# A nanobody against Allomuricauda gamma-glutamylcyclotransferase

The starting design was a 119-residue nanobody modelled against gamma-glutamylcyclotransferase from Allomuricauda. All structures and outcomes here reflect computer prediction, not laboratory measurement.

Target sequence: MPTVYVPMPKNCFPISLWPSGQNSKSSVNKFPNPLAYLFTYGTLQDLQVQQYVFGRILDGQPDFLLGFKKMENAVYGRYSLVIQTGKIEDKVEGKVYEVSEIDLKKADIYETSAYSRKIFPLESGLKAWVYVENSK

Starting nanobody: QVKLQESGGGLVQPGGSLRLSCASSVPDFSNYFFGWYRQAPGKQRELVAGIYNDGRIMYADSVKGRFTISRDDAKNTVFLQMNSLTTEDTAVYYCNAFDELSASSDPYWGQGTQVTVSS

The two are predicted to dock like this:
């Protein structure tokens, strides 16, 4: 049986690994947008939705949002939300995607005023943006 | 260079107690989530306790009521008070931190501290 292990963090790129002449202050190979993780448990997993929102299909990996329960059909009688419980064994299955800041802005428009995003830990050891219901 | 440094591990009898500390040099400490993970030999690393920037806490069922996570923002330190220890708690314990306001930085990890519960 294959062993599932938690990925190690990717904070191991010291400045000395950058190309010569591009150290710390500027870069000849500018990265157009910083990458982040987005975890989704709802309709953003649908390929048709991804095509509409992002203009492409995203390559997702299975993961779990820790310390939450999923409430099916809780918003408008149709959409799911997640509730923070404080029990690590309460977890929500979904997928994590690498996304740009531009992708996140498009997702913000799709999620509208019903949801806002915050960063949470995943079972894999990643941290990711998660859309949660707006609460006071 | 940001560092997380765990201390307080060691050898303890079943039923005993240990207090782990994680000294942190993260910028803007109060914005950070902190977690204690553990990894026993032959097992996957697991989160056992977490504390958010707003003070909300989560625990694994296996440690709830015996372990207490806390943070001292003035001292930039996170603690794990571990009571009523059993041999099942033997593991390397890692401090973990991430900025709750910035997704572009990777989480930070400490080097770990060994806890051994043995009669």
């Amino acid at each position: 049986m294959p062993t599932v292990y938690v990925p190690m963090p990717k904070n191991c790129f010291p400045i000395s690994l950058w190309p010569s002449g591009q150290n710390s202050k500027s870069s000849v190979n500018k990265f157009p947008n910083p990458l982040a993780y987005l975890f989704t448990y709802g309709t953003l997993q649908d390929l048709q939705v991804q095509q509409y929102v992002f203009g492409r299909i995203l390559d997702g990996q299975p993961d779990f949002l820790l310390g939450f329960k999923k409430m099916e059909n809780a918003v408008y009688g149709r959409y799911s939300l997640v509730i923070q419980t404080g029990k690590i064994e309460d977890k929500v299955e979904g997928k994590v995607y690498e996304v740009s800041e531009i992708d996140l802005k498009k997702a913000d428009i799709y999620e509208t005023s019903a949801y806002s995003r915050k960063i949470f830990p995943l079972e894999s050891g990643l941290k990711a943006w998660v859309y949660v219901e707006n609460s006071k | 260079q940001v560092k997380l440094q765990e201390s307080g591990g060691g050898l303890v009898q079943p039923g005993g107690s240990l207090r782990l500390s994680c000294a942190s040099s993260v910028p803007d400490f109060s914005n950070y989530f902190f977690g204690w993970y553990r990894q026993a030999p032959g097992k996957q690393r697991e989160l056992v306790a977490g504390i958010y920037n707003d003070g909300r806490i989560m625990y694994a069922d296996s440690v709830k009521g015996r372990f207490t996570i806390s943070r001292d923002d003035a001292k930039n330190t996170v603690f794990l008070q571990m009571n009523s220890l059993t041999t099942e708690d033997t593991a390397v314990y890692y401090c973990n931190a991430f900025d709750e306001l910035s997704a572009s930085s990777d989480p930070y990890w400490g080097q770990g501290t060994q806890v051994t519960v043995s009669s």

Numbering runs sequentially along each chain, without an antibody scheme. Target residues are labelled as such, and all others belong to the nanobody.

The nanobody sat across the target's strand residues 118–121 and an adjacent loop, residues 86–89. F33 in CDR1, Y52 in CDR2 and F98 in CDR3 converged on target P121. CDR2 also lay along the loop, while CDR3 reached target K127 and W129. Framework residues L47, D61 and W109 added further contacts. Each round altered the running best, which changed only when a variant outranked it.

## Round 1: S105D+Y108A

In CDR3, S105 made a backbone hydrogen bond with target K127, while Y108 had no lasting partner on the target. The pair of replacements was predicted to be neutral. D105 kept the bond and A108 stayed clear of the target, suggesting that neither original side chain contributed much.

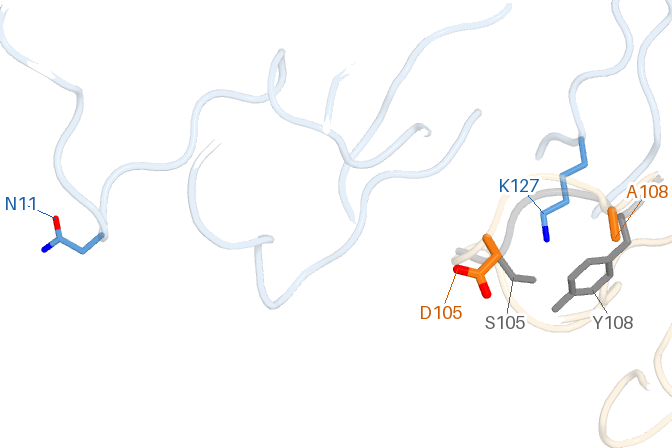
S105D+Y108A near target N11 and K127, with old side chains gray, new ones orange and target residues blue. Here and below, any dashes link polar atoms that lie close in one sampled model; the text counts only contacts that most of the models share.

## Round 2: Y52G

The ring of Y52 in CDR2 rested against target F120 and P121. The glycine variant ranked worse. G52 held neither contact, and although D54 gained a salt bridge with target K118, this apparently could not make up for the lost nonpolar surface.

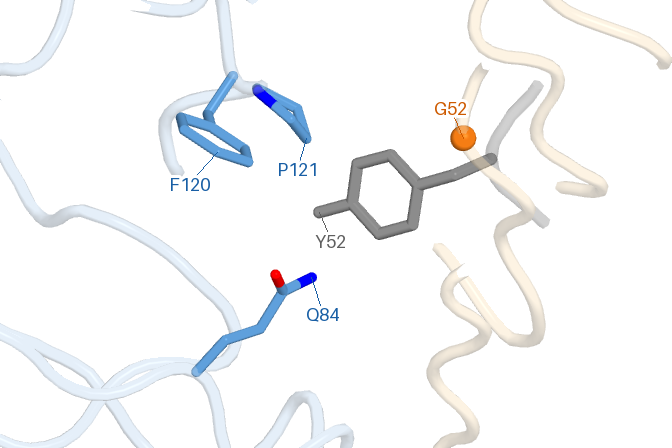
Y52G beside target Q84, F120 and P121.

## Round 3: M58Q+Y59N+D99A+D106W

In CDR2, M58 lay against target G86 and I88, and Y59 bonded to both, backbone to backbone. In CDR3, D99 grazed target I119 and K127, and D106 grazed the same lysine. Together the replacements were predicted to impair binding severely. No reliable binding arrangement emerged. Polar glutamine may have suited target I88 poorly, but the cause could not be isolated.

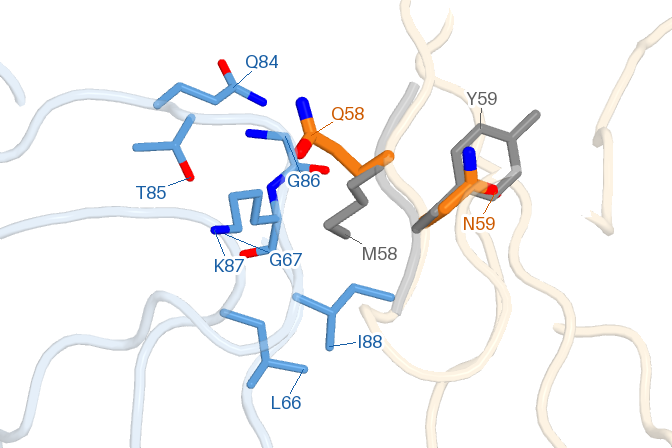
M58Q+Y59N laid onto the earlier pose, near target G86, K87 and I88.

## Round 4: F33G

F33 in CDR1 pressed against target P121. Removing its side chain was predicted to be strongly deleterious. The model could no longer place the nanobody with confidence. Aromatic faces stack well on proline, so this ring probably served as an anchor, though it may also have supported the nanobody's own loops.

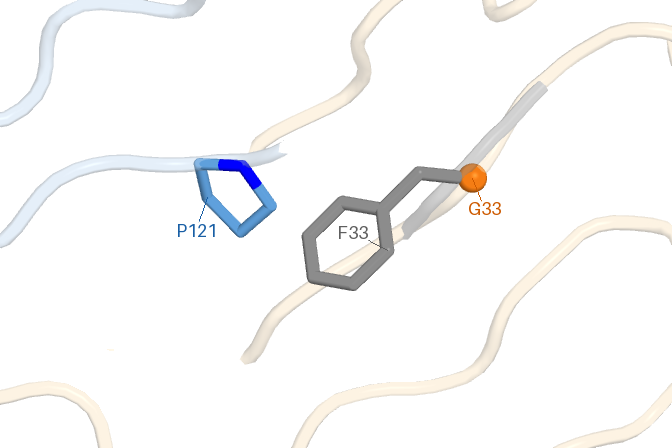
F33G laid onto the earlier pose, beside target P121.

## Round 5: Y52F+Y59V

Y52 covered target F120 and P121, and Y59 paired with the backbone of target G86 and I88. This variant outperformed the starting design in silico and became the running best.

Both positions kept their contacts, while D54 gained a salt bridge with target K118 and M58 reached target L66. Valine favors an extended backbone and may have steadied the pairing, although neither replacement was tested alone.

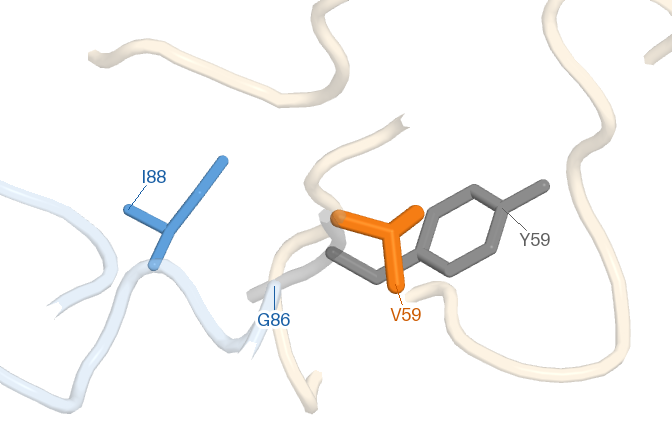
Y59V beside target G86 and I88.

## Round 6: F33I+F52Y

F33 met target P121, and F52 met both that proline and target F120. The variant ranked far worse, and its placement became uncertain. Since the starting design had accommodated Y52, F33I was the likelier cause. A branched aliphatic side chain may have been a poor substitute for a flat ring.

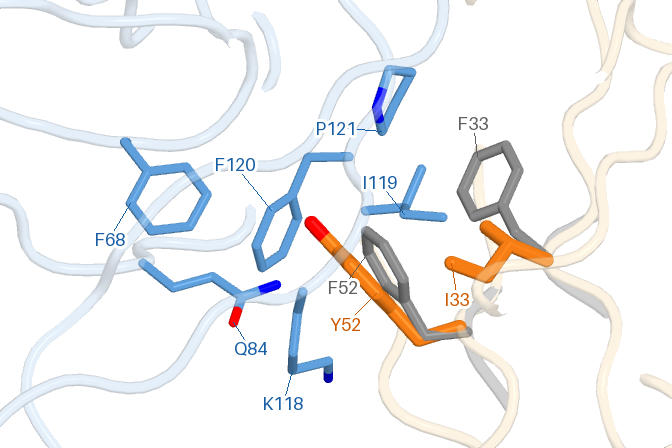
F33I+F52Y laid onto the earlier pose, near target F68, F120 and P121.

## Round 7: F52L+F98I+E100T+S104D

F52 contacted target F120 and P121. In CDR3, F98 spanned target I119, F120, P121 and K127, E100 brushed target K118, I119 and W129, and S104 lay against target P34. The combination was predicted to weaken binding greatly.

L52 retained only target F120, I98 kept only target P121 and K127, and D104 hardly reached target P34. The recent gains at D54 and M58 vanished. T100 paired backbones with target I119 and R56 leaned on target Q84, but removing both rings probably left the central patch too thinly covered.

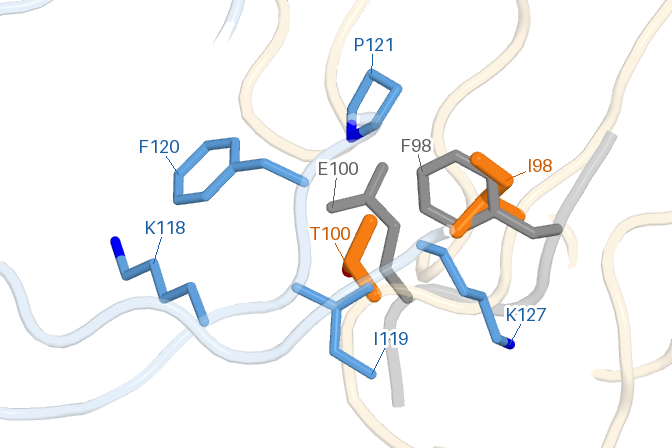
F98I+E100T near target I119, F120, P121 and K127.

## Round 8: E100S+D106R

Both CDR3 residues were marginal, E100 skimming target K118, I119 and W129, and D106 skimming target K127. The ranking was essentially unchanged. S100 still brushed target I119, while R106 found no stable partner. M58 traded target L66 for target P121, S105 gained a hydrogen bond to target K127, and D54 lost its salt bridge. These changes may have offset one another.

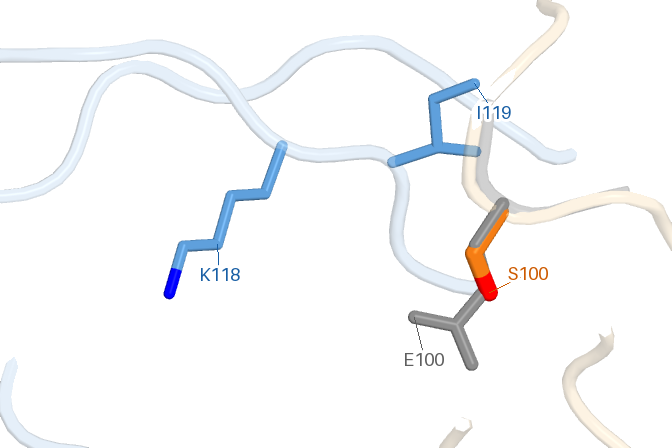
E100S near target K118 and I119.

## Round 9: A103S

A103 in CDR3 nestled against target A36, I119 and W129. Serine was predicted to strengthen binding and was carried forward.

S103 gave up target I119 but stayed against target A36 and W129, adding a hydrogen bond to the tryptophan. M58 also reached target P121, and E100 settled against target K118. The hydroxyl plausibly supplied a polar partner while remaining small enough to fit.

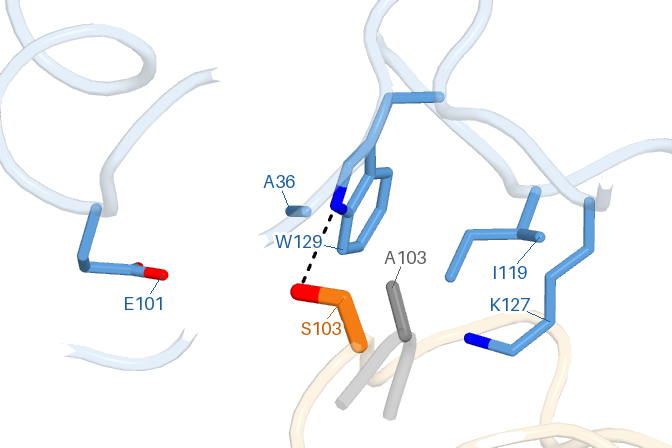
A103S among target A36, I119, K127 and W129.

## Round 10: F52Y+F98I+D106P+P107I

F52 lay on target F120 and P121, and F98 on target I119, F120, P121 and K127. Further along CDR3, D106 grazed that lysine and P107 rested on it. The set was predicted to be beneficial and became the running best.

The pose shifted. Y52 now met target F68, Q84 and F120, while I98 held target I119, P121 and K127. P106 and I107 kept their predecessors' contacts. S103 gained a backbone hydrogen bond with target K127 but left target A36, and the contacts M58 and E100 had gained in round 9 disappeared.

Unlike in round 7, I98 was accompanied by a ring at 52, which may explain the difference. Moving the proline may also have reshaped CDR3, so no single replacement could take the credit.

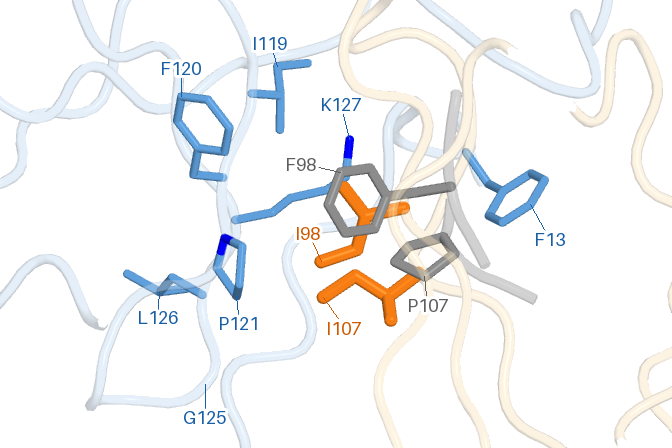
F98I+P107I near target I119, F120, P121 and K127.

## Round 11: V59Y+S102D+S103A+S104T

V59 paired with target G86 and I88. In CDR3, S102 lightly touched target I119, K127 and W129, S103 contacted target W129 and made a backbone bond with target K127, and S104 was free of the target. The variant underperformed by a wide margin in silico.

Y59 preserved the pairing and T104 grazed target P34. A backbone bond to target K127 appeared at D102 and disappeared at A103, while Y52 lost target F68. A less favorable seating of the loops was one possible explanation.

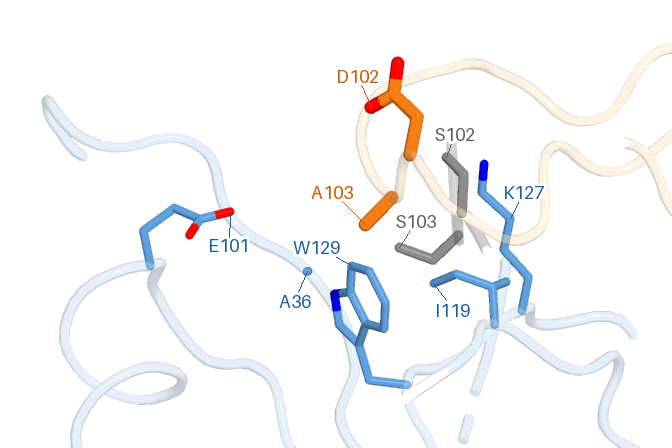
S102D+S103A near target I119, K127 and W129.

## Round 12: Y52K+N53K

In CDR2, Y52 lay against target F68, Q84 and F120, and N53 hydrogen-bonded to target K118. The paired lysines were predicted to be highly deleterious. K52 only skimmed target F120, K53 had no persistent contact, and I98 lost target I119. Besides removing a ring and a hydrogen bond, the replacements put positive charge near target K118, which probably repelled it.

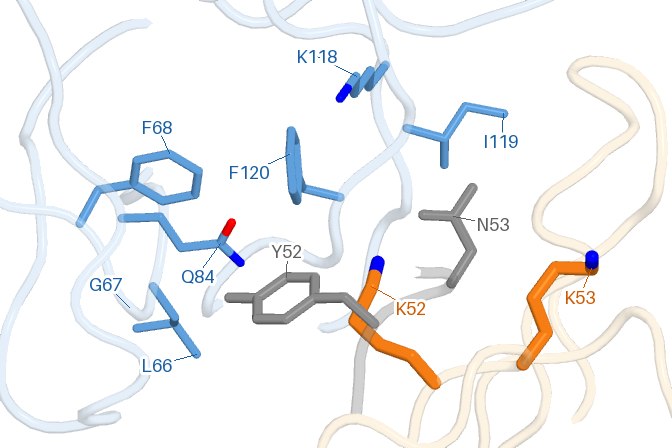
Y52K+N53K near target F68, Q84, K118 and F120.

## Round 13: Y52N+M58L+I98W+S102E

Y52 contacted target F68, Q84 and F120, and M58 met target G86 and I88. I98 covered target I119, P121 and K127, with S102 at the fringe of target I119, K127 and W129. This combination ranked much worse and yielded no dependable pose. Loss of the ring at 52 was consistent with earlier setbacks, though bulky W98 or the other replacements could have contributed.

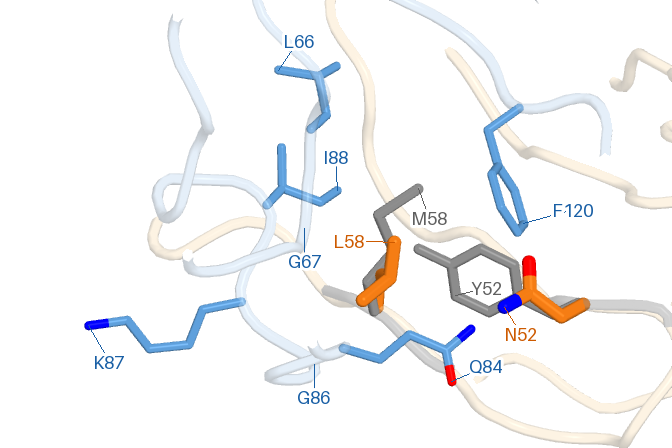
Y52N+M58L laid onto the earlier pose, near target G86, I88 and F120.

## Round 14: V59Y+I98F+S103A+S104T

V59 bonded to the target's loop backbone, I98 met target I119, P121 and K127, S103 engaged target K127 and W129, and S104 had no regular partner. The replacements were predicted to impair binding.

Y59 kept its pairing, F98 regained target F120, A103 retained only target W129, and T104 met target P34. S102 and S105 gained hydrogen bonds to target K127. As the pose shifted, however, Y52 exchanged target F68 and Q84 for target P121, and E100 lost the backbone pairing with target I119 seen in the running best. The changed seating may have cost more than the new contacts repaid.

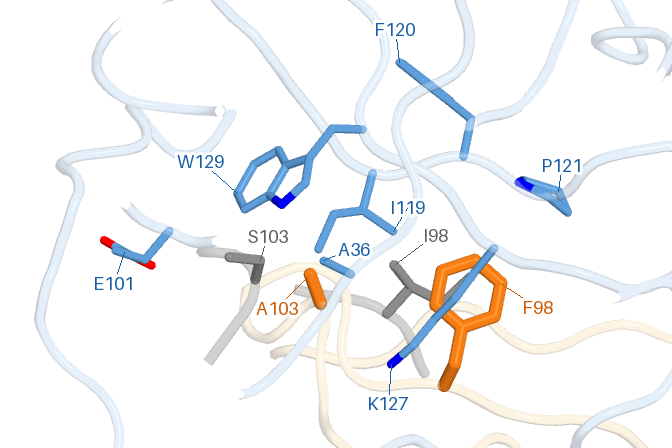
I98F+S103A near target I119, F120, P121, K127 and W129.

## Round 15: F33L+Y52S+S102L+S105D

F33 rested on target P121, and Y52 on target F68, Q84 and F120. S102 brushed target I119, K127 and W129, and S105 made its backbone bond with target K127. Binding was predicted to weaken sharply, and the complex could not be modelled with assurance. Because D105 had been tolerated in round 1, removal of the rings at 33 and 52 was the leading suspect.

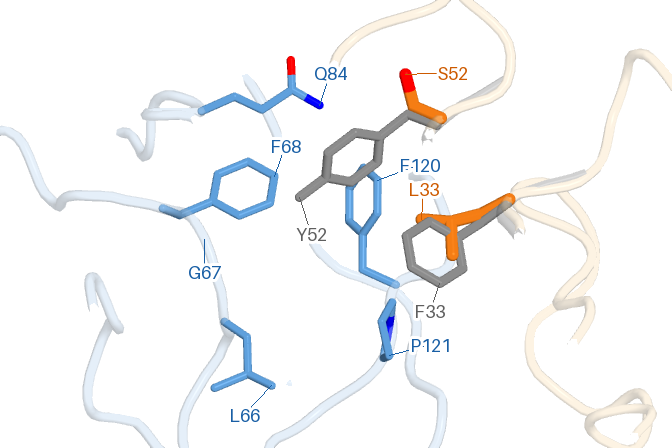
F33L+Y52S laid onto the earlier pose, near target F68, F120 and P121.

## Round 16: I57H

I57 in CDR2 made only glancing contact with target G86. Histidine ranked about level with the running best. The pose moved, but H57 touched the same glycine just as lightly, suggesting that this side chain mattered little to recognition.

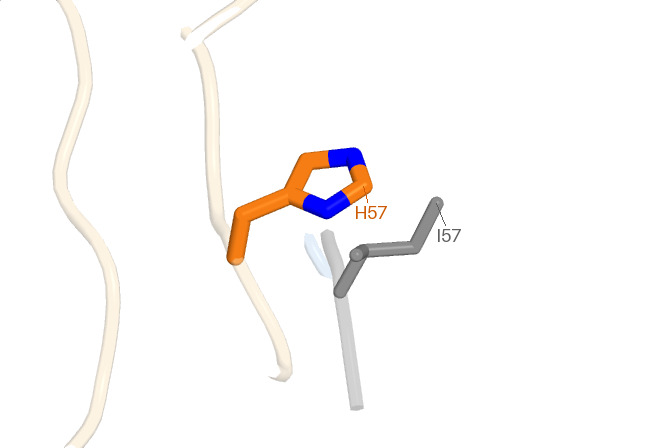
I57H, with no target residue close enough to be drawn.

## Round 17: N53V+S103T+S104R+S105R

N53 hydrogen-bonded to target K118. S103 and S105 made backbone bonds with target K127, S103 also touched target W129, and S104 had no fixed contact. In silico, the variant underperformed heavily.

V53 lost its bond, T103 lay against target A36 and W129 without bonding to target K127, and Y52 lost target F68. R105 kept its backbone bond, and R104 formed a salt bridge with target E101. That bridge apparently did not offset the losses, and added positive charge may have suited this lysine-bearing surface poorly.

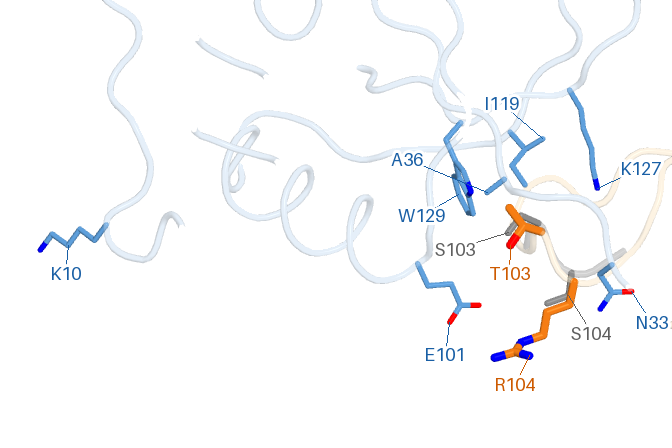
S103T+S104R near target A36, E101, K127 and W129.

## Round 18: S105E

S105 was linked to target K127 by a backbone hydrogen bond. Glutamate was predicted to be neutral. E105 preserved the bond, as aspartate and arginine had, consistent with an interaction largely indifferent to the side chain.

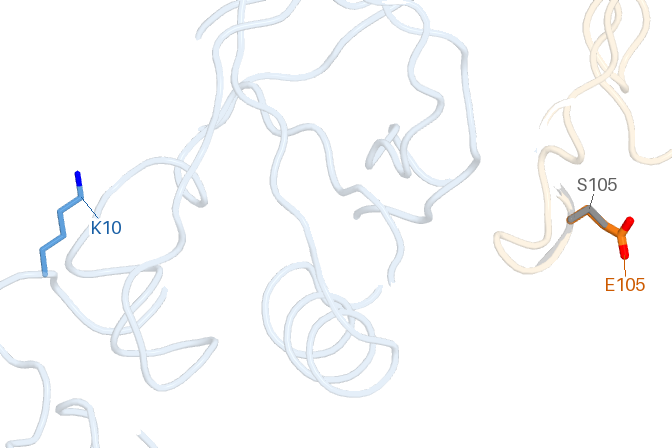
S105E near target K10.

## What the predictions favor for this target

The best design overall came from round 10 and ranked far better than the start, with a confidently predicted interface. Its net replacements were Y59V+F98I+A103S+D106P+P107I.

Final nanobody: QVKLQESGGGLVQPGGSLRLSCASSVPDFSNYFFGWYRQAPGKQRELVAGIYNDGRIMVADSVKGRFTISRDDAKNTVFLQMNSLTTEDTAVYYCNAIDELSSSSPIYWGQGTQVTVSS

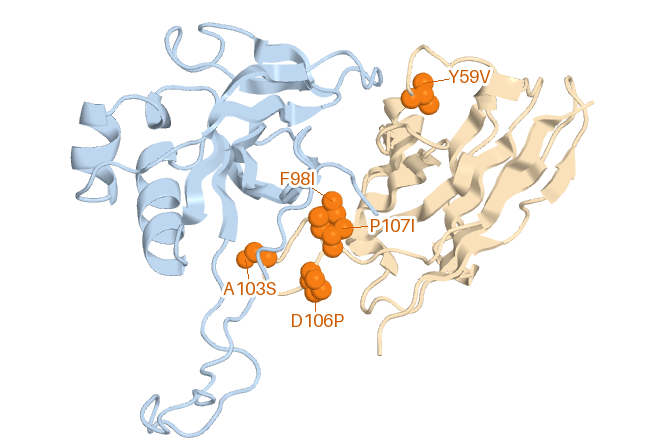
The final complex, with the target pale blue, the nanobody pale orange and side chains differing from the start as orange spheres.

The predictions favored aromatic cover for the target's central patch: phenylalanine at 33 against target P121, and tyrosine or phenylalanine at 52 against target F120. Position 98 completed the cover with a hydrophobic side chain, isoleucine serving in the final pose.

Around this core, they favored M58 against target I88 and backbone pairing from V59 to the target's loop and from E100 to target I119. Small, polar S103 suited the site beside target W129 and K127, while I107 supplied nonpolar contact with that lysine. N53 and R56 offered hydrogen bonds to target K118 and Q84, though their separate value was untested. Positions 57 and 105 appeared permissive.

The clearest thing to avoid was removing the ring at 33 or 52, since every such variant ranked lower. Added positive charge near target K118 also looked unfavorable, and new salt bridges did not rescue designs that gave up central packing.